# Substitutions in a minibinder against a DUF3793 family protein

The target was a DUF3793 family protein from Eubacteriales.

Target sequence: MNKFERELIRHCSPTLAGMKTGNLFSYPFTSYCQLAEQLEQCNNTLNARGVYLEVLRINASRVLIYVYRQSRLLKDFSCPRVDSFLQDIGYRTEDLKSCLEFLSKRIQDSSEFPHEIGLFLSYQFEDVQGFIEHEGKNCKYCGCWKVYCNENEAIKLFNKYKKCTQAYYRRLLSGSSLRRLTVAA

Starting minibinder: GFEGIKEQLKSLNPEEVVEAVSQFIKDTVWLFNQGIISRRQFEGDMRFIREDLPPFMQSKEQLENLIKEHL

The predicted pose of the binder on its target:
């Protein structure tokens, strides 16, 4: 069984299932050539279903991969509040390639992730804004993301993502494939 | 399709088979109810369960009872 595909399912199933815009995952590797082949193969398989893999950071032993639905990211960035916020930081929100290059640079330029990264991951604007205003403190719930608003709805959503991931992983082990698990959209 | 589950089931005792098949049914139903898999995919998965998994069960009746329990 392909370790890369298992880690992709473990971390990115909600995006593959069409439930959110994007996920991140960090992956250890030993060969640049093998990593490049895995990324190319996954993109060749998934791009037709609307899912893309983009490298945001890479060092000698680990890669940070952004897995996302391009059409959903464009739609998320079309929200006036999100658009205005990202443009004030320096993003050119109409050009996703430039946005990902800018995000990659901000990640490389700091030891901590830029706080706006939550907008690439379908977190609510109010929760991202709350995270920035409180510098990550005084959240109402601390799961896979710090929650400042609508705590009960966020808990339900996080549980749904977890259940999706568990079902997807079991189906992969049962002989399904990355292609079959990825919703076309 | 799901040839991997057949390999898993070959090495399991009867109680473990029931648990694995039950989980497979539950996942399939849940994914369908969430709209993640289409009706066509759901119907194909249920056909696989009914046609390919009976040899691993103690009886066809055991399998049909599991299906009914989770639908």
């Amino acid at each position: 069984m392909n370790k890369f595909e298992r880690e992709l399912i473990r971390h990115c199933s909600p995006t593959l299932a069409g439930m959110k815009t994007g996920n991140l995952f960090s992956y250890p590797f030993t060969s640049y050539c093998q990593l490049a082949e895995q990324l190319e193969q996954c993109n060749n398989t998934l791009n037709a279903r609307g899912v893309y893999l983009e490298v945001l950071r890479i060092n000698a032993s680990r890669v940070l991969i952004y897995v996302y639905r391009q059409s959903r990211l464009l739609k998320d960035f079309s929200c006036p509040r999100v658009d205005s916020f990202l443009q004030d930081i320096g993003y050119r929100t109409e050009d996703l390639k430039s946005c990902l290059e800018f995000l990659s640079k901000r990640i490389q330029d700091s030891s901590e992730f830029p706080h706006e990264i939550g907008l690439f991951l379908s977190y609510q604007f109010e929760d991202v804004q709350g995270f920035i205003e409180h510098e990550g403190k005084n959240c109402k719930y601390c799961g896979c993301w710090k929650v400042y608003c609508n705590e009960n709805e966020a808990i339900k959503l996080f549980n749904k993502y977890k259940k999706c991931t568990q079902a997807y992983y079991r189906r992969l082990l049962s002989g399904s494939s990355l292609r079959r698990l990825t919703v076309a959209a | 399709g799901f040839e991997g589950i057949k390999e898993q089931l070959k090495s399991l005792n009867p109680e473990e088979v029931v648990e694995a098949v039950s989980q497979f049914i539950k996942d399939t139903v849940w994914l369908f109810n969430q709209g993640i898999i289409s009706r066509r995919q759901f119907e194909g998965d249920m056909r696989f369960i009914r046609e390919d998994l009976p040899p691993f069960m103690q009886s066809k009746e055991q399998l049909e009872n599991l299906i009914k329990e989770h639908l």

All structures and binding changes here came from a computational model assessing predicted interfaces, and none was measured.

## 1. F2L

The binder substitution F2L sharply decreased predicted affinity relative to the starting design, the first baseline. F2, in the binder's N-terminal loop, had rested against the target's R171 and S174, whereas the leucine mutant could not be placed reliably. Leucine is also hydrophobic, so the loss suggested a need for the size or flat face of the ring.

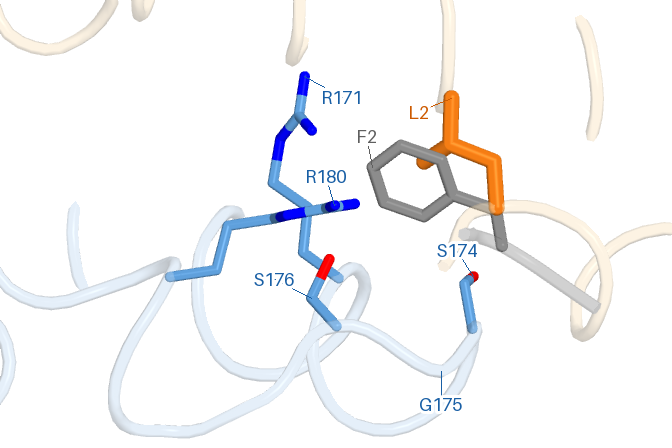
F2L near target R171, S174, G175, S176 and R180, with the old side chain gray, the new one orange and target residues blue. In every panel, a dashed line is a polar contact in that particular model; the description keeps to bonds found in a majority of the models.

## 2. D27A

D27A scored far below the baseline. From the binder's second helix, D27 had touched target A167 and formed a salt bridge with target R170. The alanine mutant had no dependable binding mode, plausibly because a methyl group offers the arginine neither charge nor hydrogen bonds.

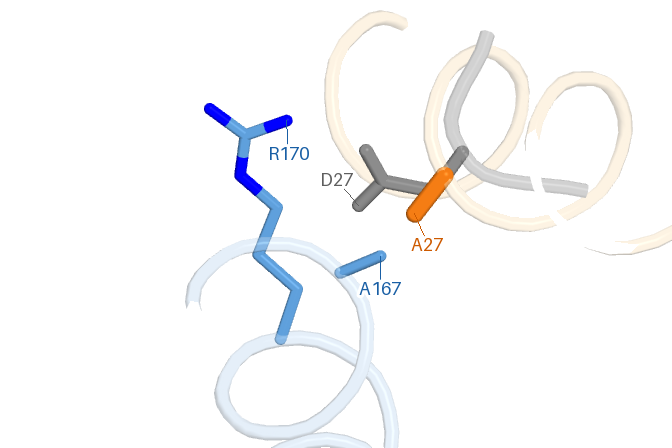
D27A beside target A167 and R170.

## 3. L31D/I36F

Predicted affinity decreased steeply with L31D/I36F. Binder L31, on helix 2, had nestled against target A167, Y168 and R171, while I36, in the following loop, met target A17 and Y168. The mutant's position was uncertain. A carboxylate in this largely nonpolar patch could be costly, as could a bulky ring, but the two effects were not separated.

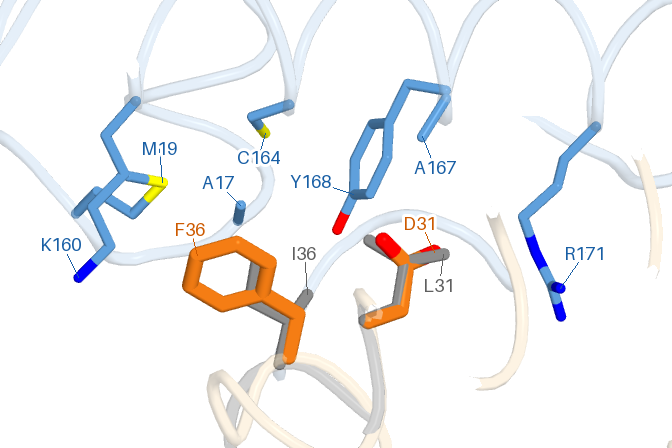
L31D/I36F laid onto the baseline pose, with target residues including A17, A167, Y168 and R171.

## 4. Q34E

With Q34E, predicted affinity increased, and this mutant became the baseline. The glutamine on binder helix 2 had hydrogen-bonded to target K160; the glutamate lay against that lysine and formed a salt bridge with it. The two side chains are nearly the same shape, so the added charge was the likely source of the gain.

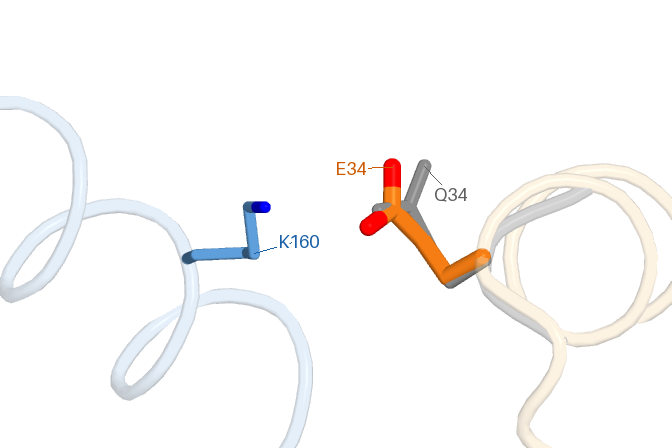
Q34E beside target K160.

## 5. F24Y

F24Y scored below the baseline. F24, on binder helix 2, had only grazed target S174, and the tyrosine made no lasting target contact. Binder Q8 gained a hydrogen bond to S174, but binder F2 stopped resting against that serine. The extra hydroxyl may have unsettled the packing around F2.

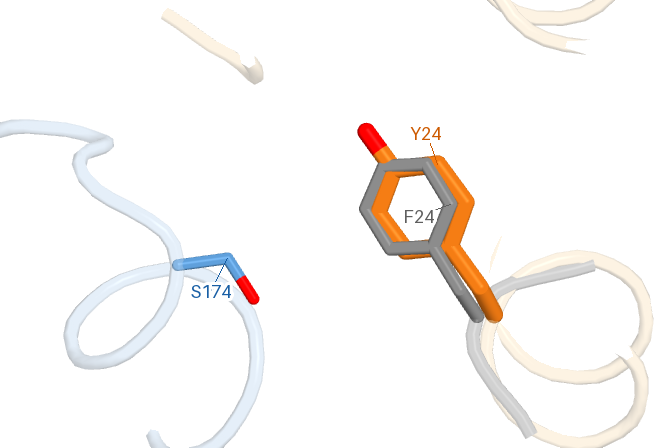
F24Y near target S174.

## 6. V17I

V17I left predicted affinity essentially unchanged and was not kept. Neither valine nor isoleucine at this position in binder helix 2 engaged the target consistently, so the extra carbon had little apparent bearing on the interface.

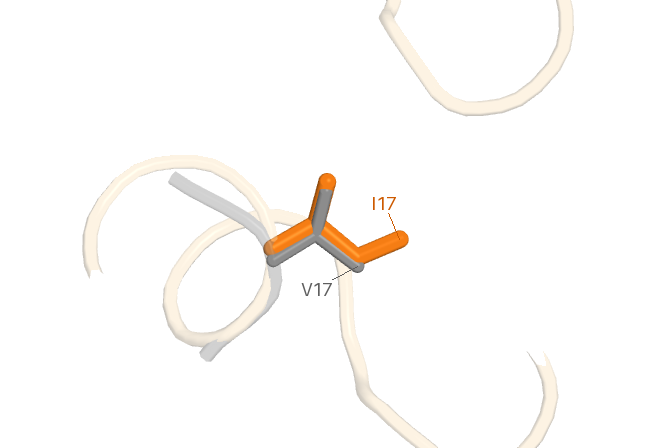
V17I, with no target residue close enough to draw.

## 7. F2Q

F2Q brought a large decrease in predicted affinity. Where the binder's phenylalanine had covered target R171 and S174, glutamine held no stable contact. A flexible polar side chain had now fared poorly here, as had an aliphatic one, strengthening the inference that the phenyl ring mattered.

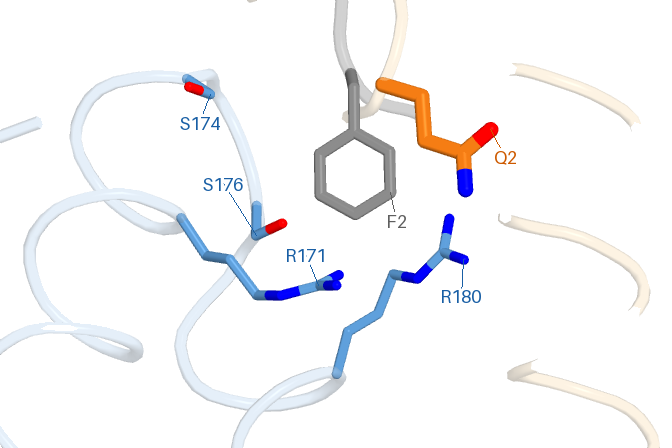
F2Q near target R171, S174, S176 and R180.

## 8. D27N

The D27N mutant scored far below the baseline. Asparagine keeps roughly the shape of the binder aspartate that had met target A167 and R170, and can still hydrogen-bond, yet no trustworthy complex emerged. This pointed more directly than D27A to the negative charge facing R170.

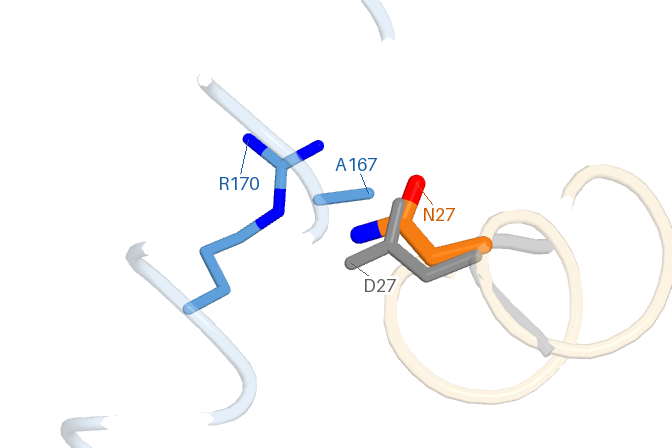
D27N laid onto the baseline pose, beside target A167 and R170.

## 9. V18A

V18A scored about level with the baseline, which stayed in place. This site on binder helix 2 made no persistent target contact before or after, and trimming it seemed to cost the interface little.

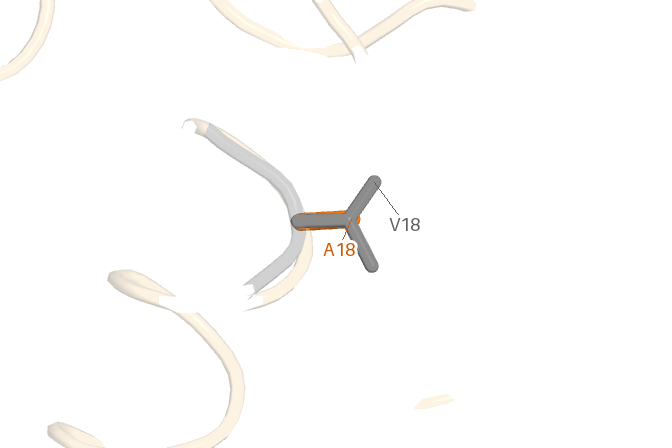
V18A, with no target residue within drawing range.

## 10. G1D/E34Y

Predicted affinity decreased greatly for G1D/E34Y, and the model could not settle on a complex. Binder G1 had brushed target S174, G175, S176 and R180, while E34 had paired with target K160. Tyrosine removed the charge for that pairing, but aspartate also added bulk and charge to a flexible terminus, so either could have been responsible.

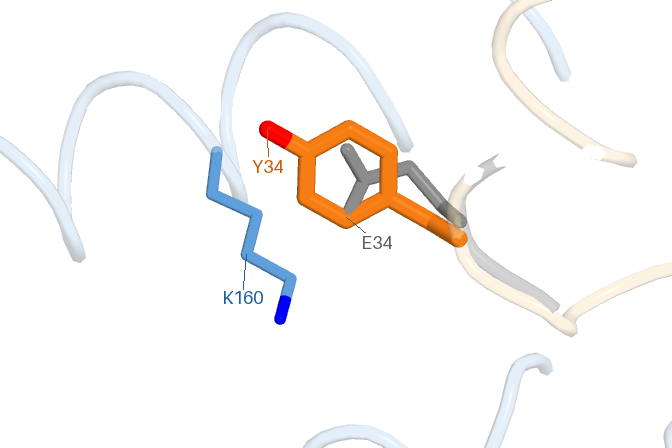
The E34Y substitution beside target K160.

## 11. E34A/D45E

E34A/D45E scored well under the baseline, a large drop. The substitutions altered the binder's salt bridges from E34 to target K160 and from D45, on helix 3, to target R171. Alanine cannot make the first, and the longer glutamate might misalign the second. With the mutant's placement unreliable, neither explanation could be checked.

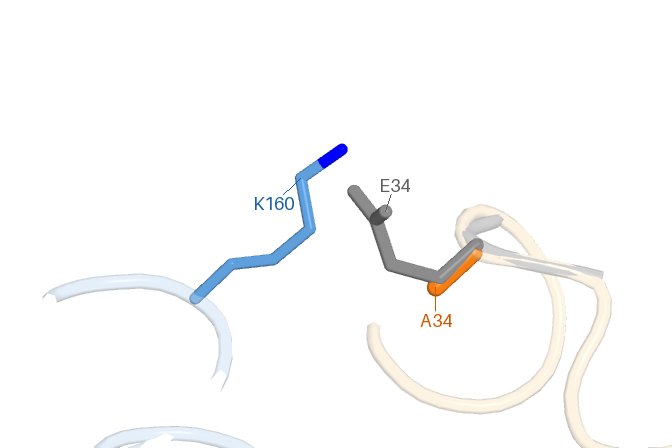
The E34A substitution laid onto the baseline pose, beside target K160.

## 12. S11T

Predicted affinity held about steady with S11T, and serine was retained. The position, on binder helix 1, had no sustained contact with the target as either residue, consistent with the added methyl group making little difference.

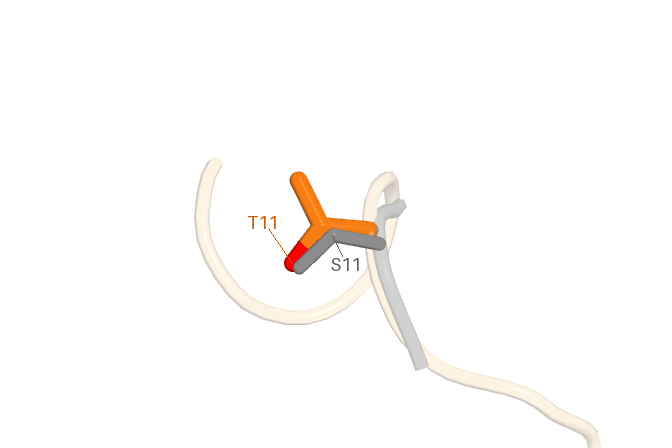
S11T, with no target residue near enough to show.

## 13. I5L/E69K

I5L/E69K scored above the baseline, and both substitutions were carried forward. On binder helix 1, L5 lay against target S174 and made a backbone-to-backbone hydrogen bond with it, just as I5 had in the baseline. Position 69, on binder helix 4, had no regular target contact with either charge. The contacts therefore did not explain the gain. Leucine's greater helix propensity or the change in net charge might have helped, but neither substitution was tested alone.

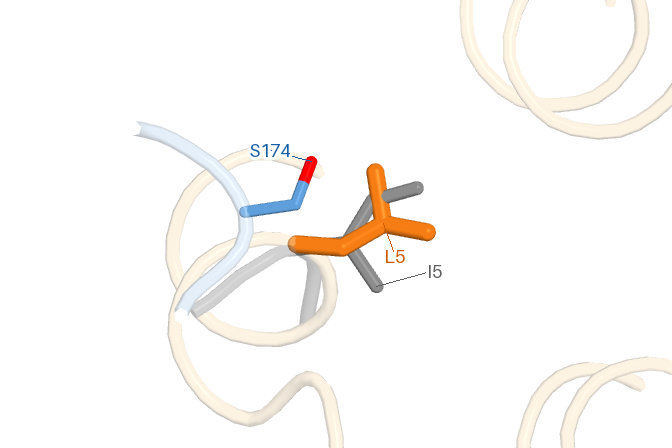
The I5L substitution beside target S174.

## 14. D27G/L31A

D27G/L31A decreased predicted affinity severely and left the binding mode unresolved. It removed the binder carboxylate facing target R170 and shortened the leucine that had contacted target A167, Y168 and R171; glycine also tends to destabilize helices. Since losing D27 alone had already been very costly, this mutant said little about L31 itself.

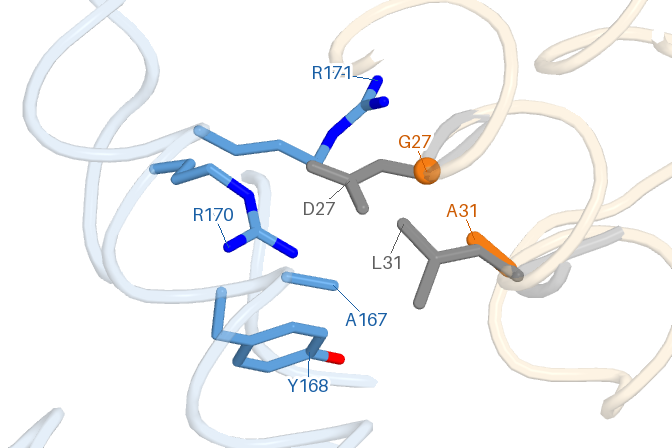
D27G/L31A laid onto the baseline pose, with target A167, Y168, R170 and R171.

## 15. F2H/D27E

The F2H/D27E mutant scored far below the baseline. Binder H2 hydrogen-bonded to target S174 but lacked the phenylalanine's packing against R171 and S174, and binder L5 also lost its packing against that serine. E27 kept the A167 contact and the R170 salt bridge, and lay along the arginine as well. The lost contacts made histidine the likelier culprit, although a penalty from the longer acid could not be excluded.

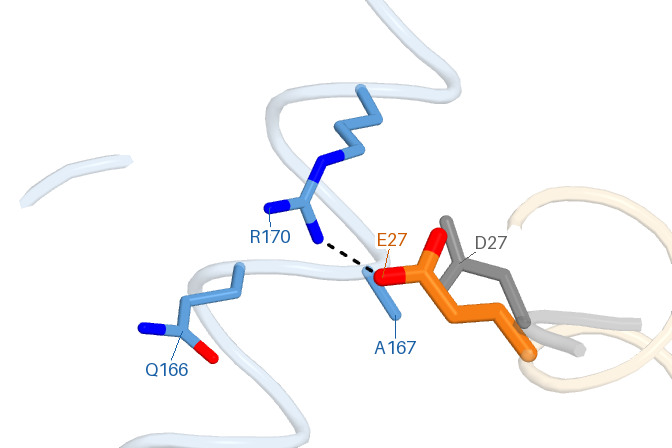
The D27E substitution beside target Q166, A167 and R170.

## 16. D45F

Predicted affinity decreased with D45F. The binder's salt bridge to target R171 gave way to a glancing contact from the new ring. Binder F24 now lay against R171, while binder F2 lost its contact with it. Aromatic packing around this arginine apparently could not make up for the missing charge and the disturbance to F2.

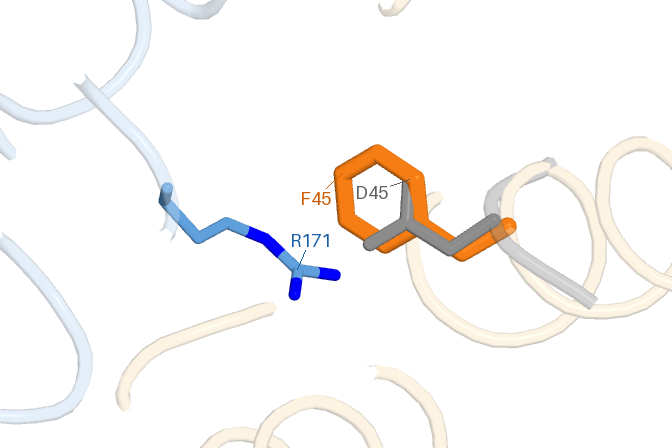
D45F beside target R171.

## 17. I36L

I36L scored roughly the same as the baseline and was not adopted. The binder loop residue kept its contact with target A17 but exchanged Y168 for M19. Elsewhere in the binder, F24 gained packing against target R171, W30 gained A167 while losing K160, and L31 lost A167. These exchanges seemed to balance, suggesting some latitude in the shape of an aliphatic side chain here.

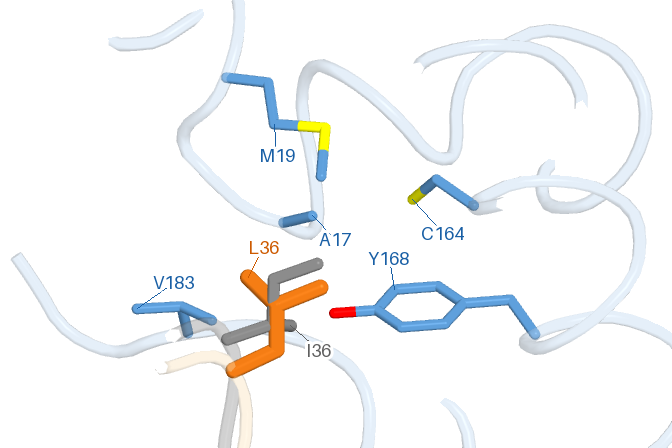
I36L among target A17, M19, C164, Y168 and V183.

## The resulting design

The best design was I5L/Q34E/E69K, which scored far above the starting minibinder and had a confidently predicted interface.

Final sequence: GFEGLKEQLKSLNPEEVVEAVSQFIKDTVWLFNEGIISRRQFEGDMRFIREDLPPFMQSKEQLENLIKKHL

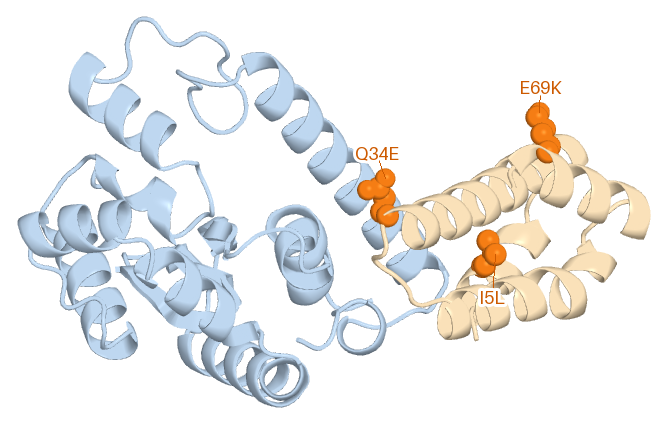
The whole final complex, with the target pale blue, the binder pale orange and the side chains changed by I5L/Q34E/E69K as orange spheres.

## What the predictions favored

The predictions favored acidic binder residues facing the basic side chains of one target helix: D27 opposite R170, E34 opposite K160 and D45 opposite R171. Glutamate scored above glutamine at 34, and even the neutral counterpart of aspartate was very costly at 27. Lengthening D27 or D45 to glutamate was tried only in double mutants, both of which scored poorly.

Nonpolar contacts accompanied these charges. Phenylalanine was preferred at binder position 2, against target R171 and S174. Binder W30 lay over target K160, K163 and C164, and L31 over A167, Y168 and R171, though W30 was never varied and L31 never alone. Isoleucine and leucine served about equally at binder position 36, beside target A17.

The model also retained hydrogen bonds from the backbone of binder G4 and L5 to that of target S174, from binder Q8 to the backbone of target L173, and from binder T28 to target R171. Binder Q23 rested against target R170. The importance of these contacts was not tested individually.

Overall, the predictions argued against replacing F2, removing any of the acids or adding a hydroxyl to F24, while conservative changes away from the interface, at binder positions 11, 17 and 18, made little difference.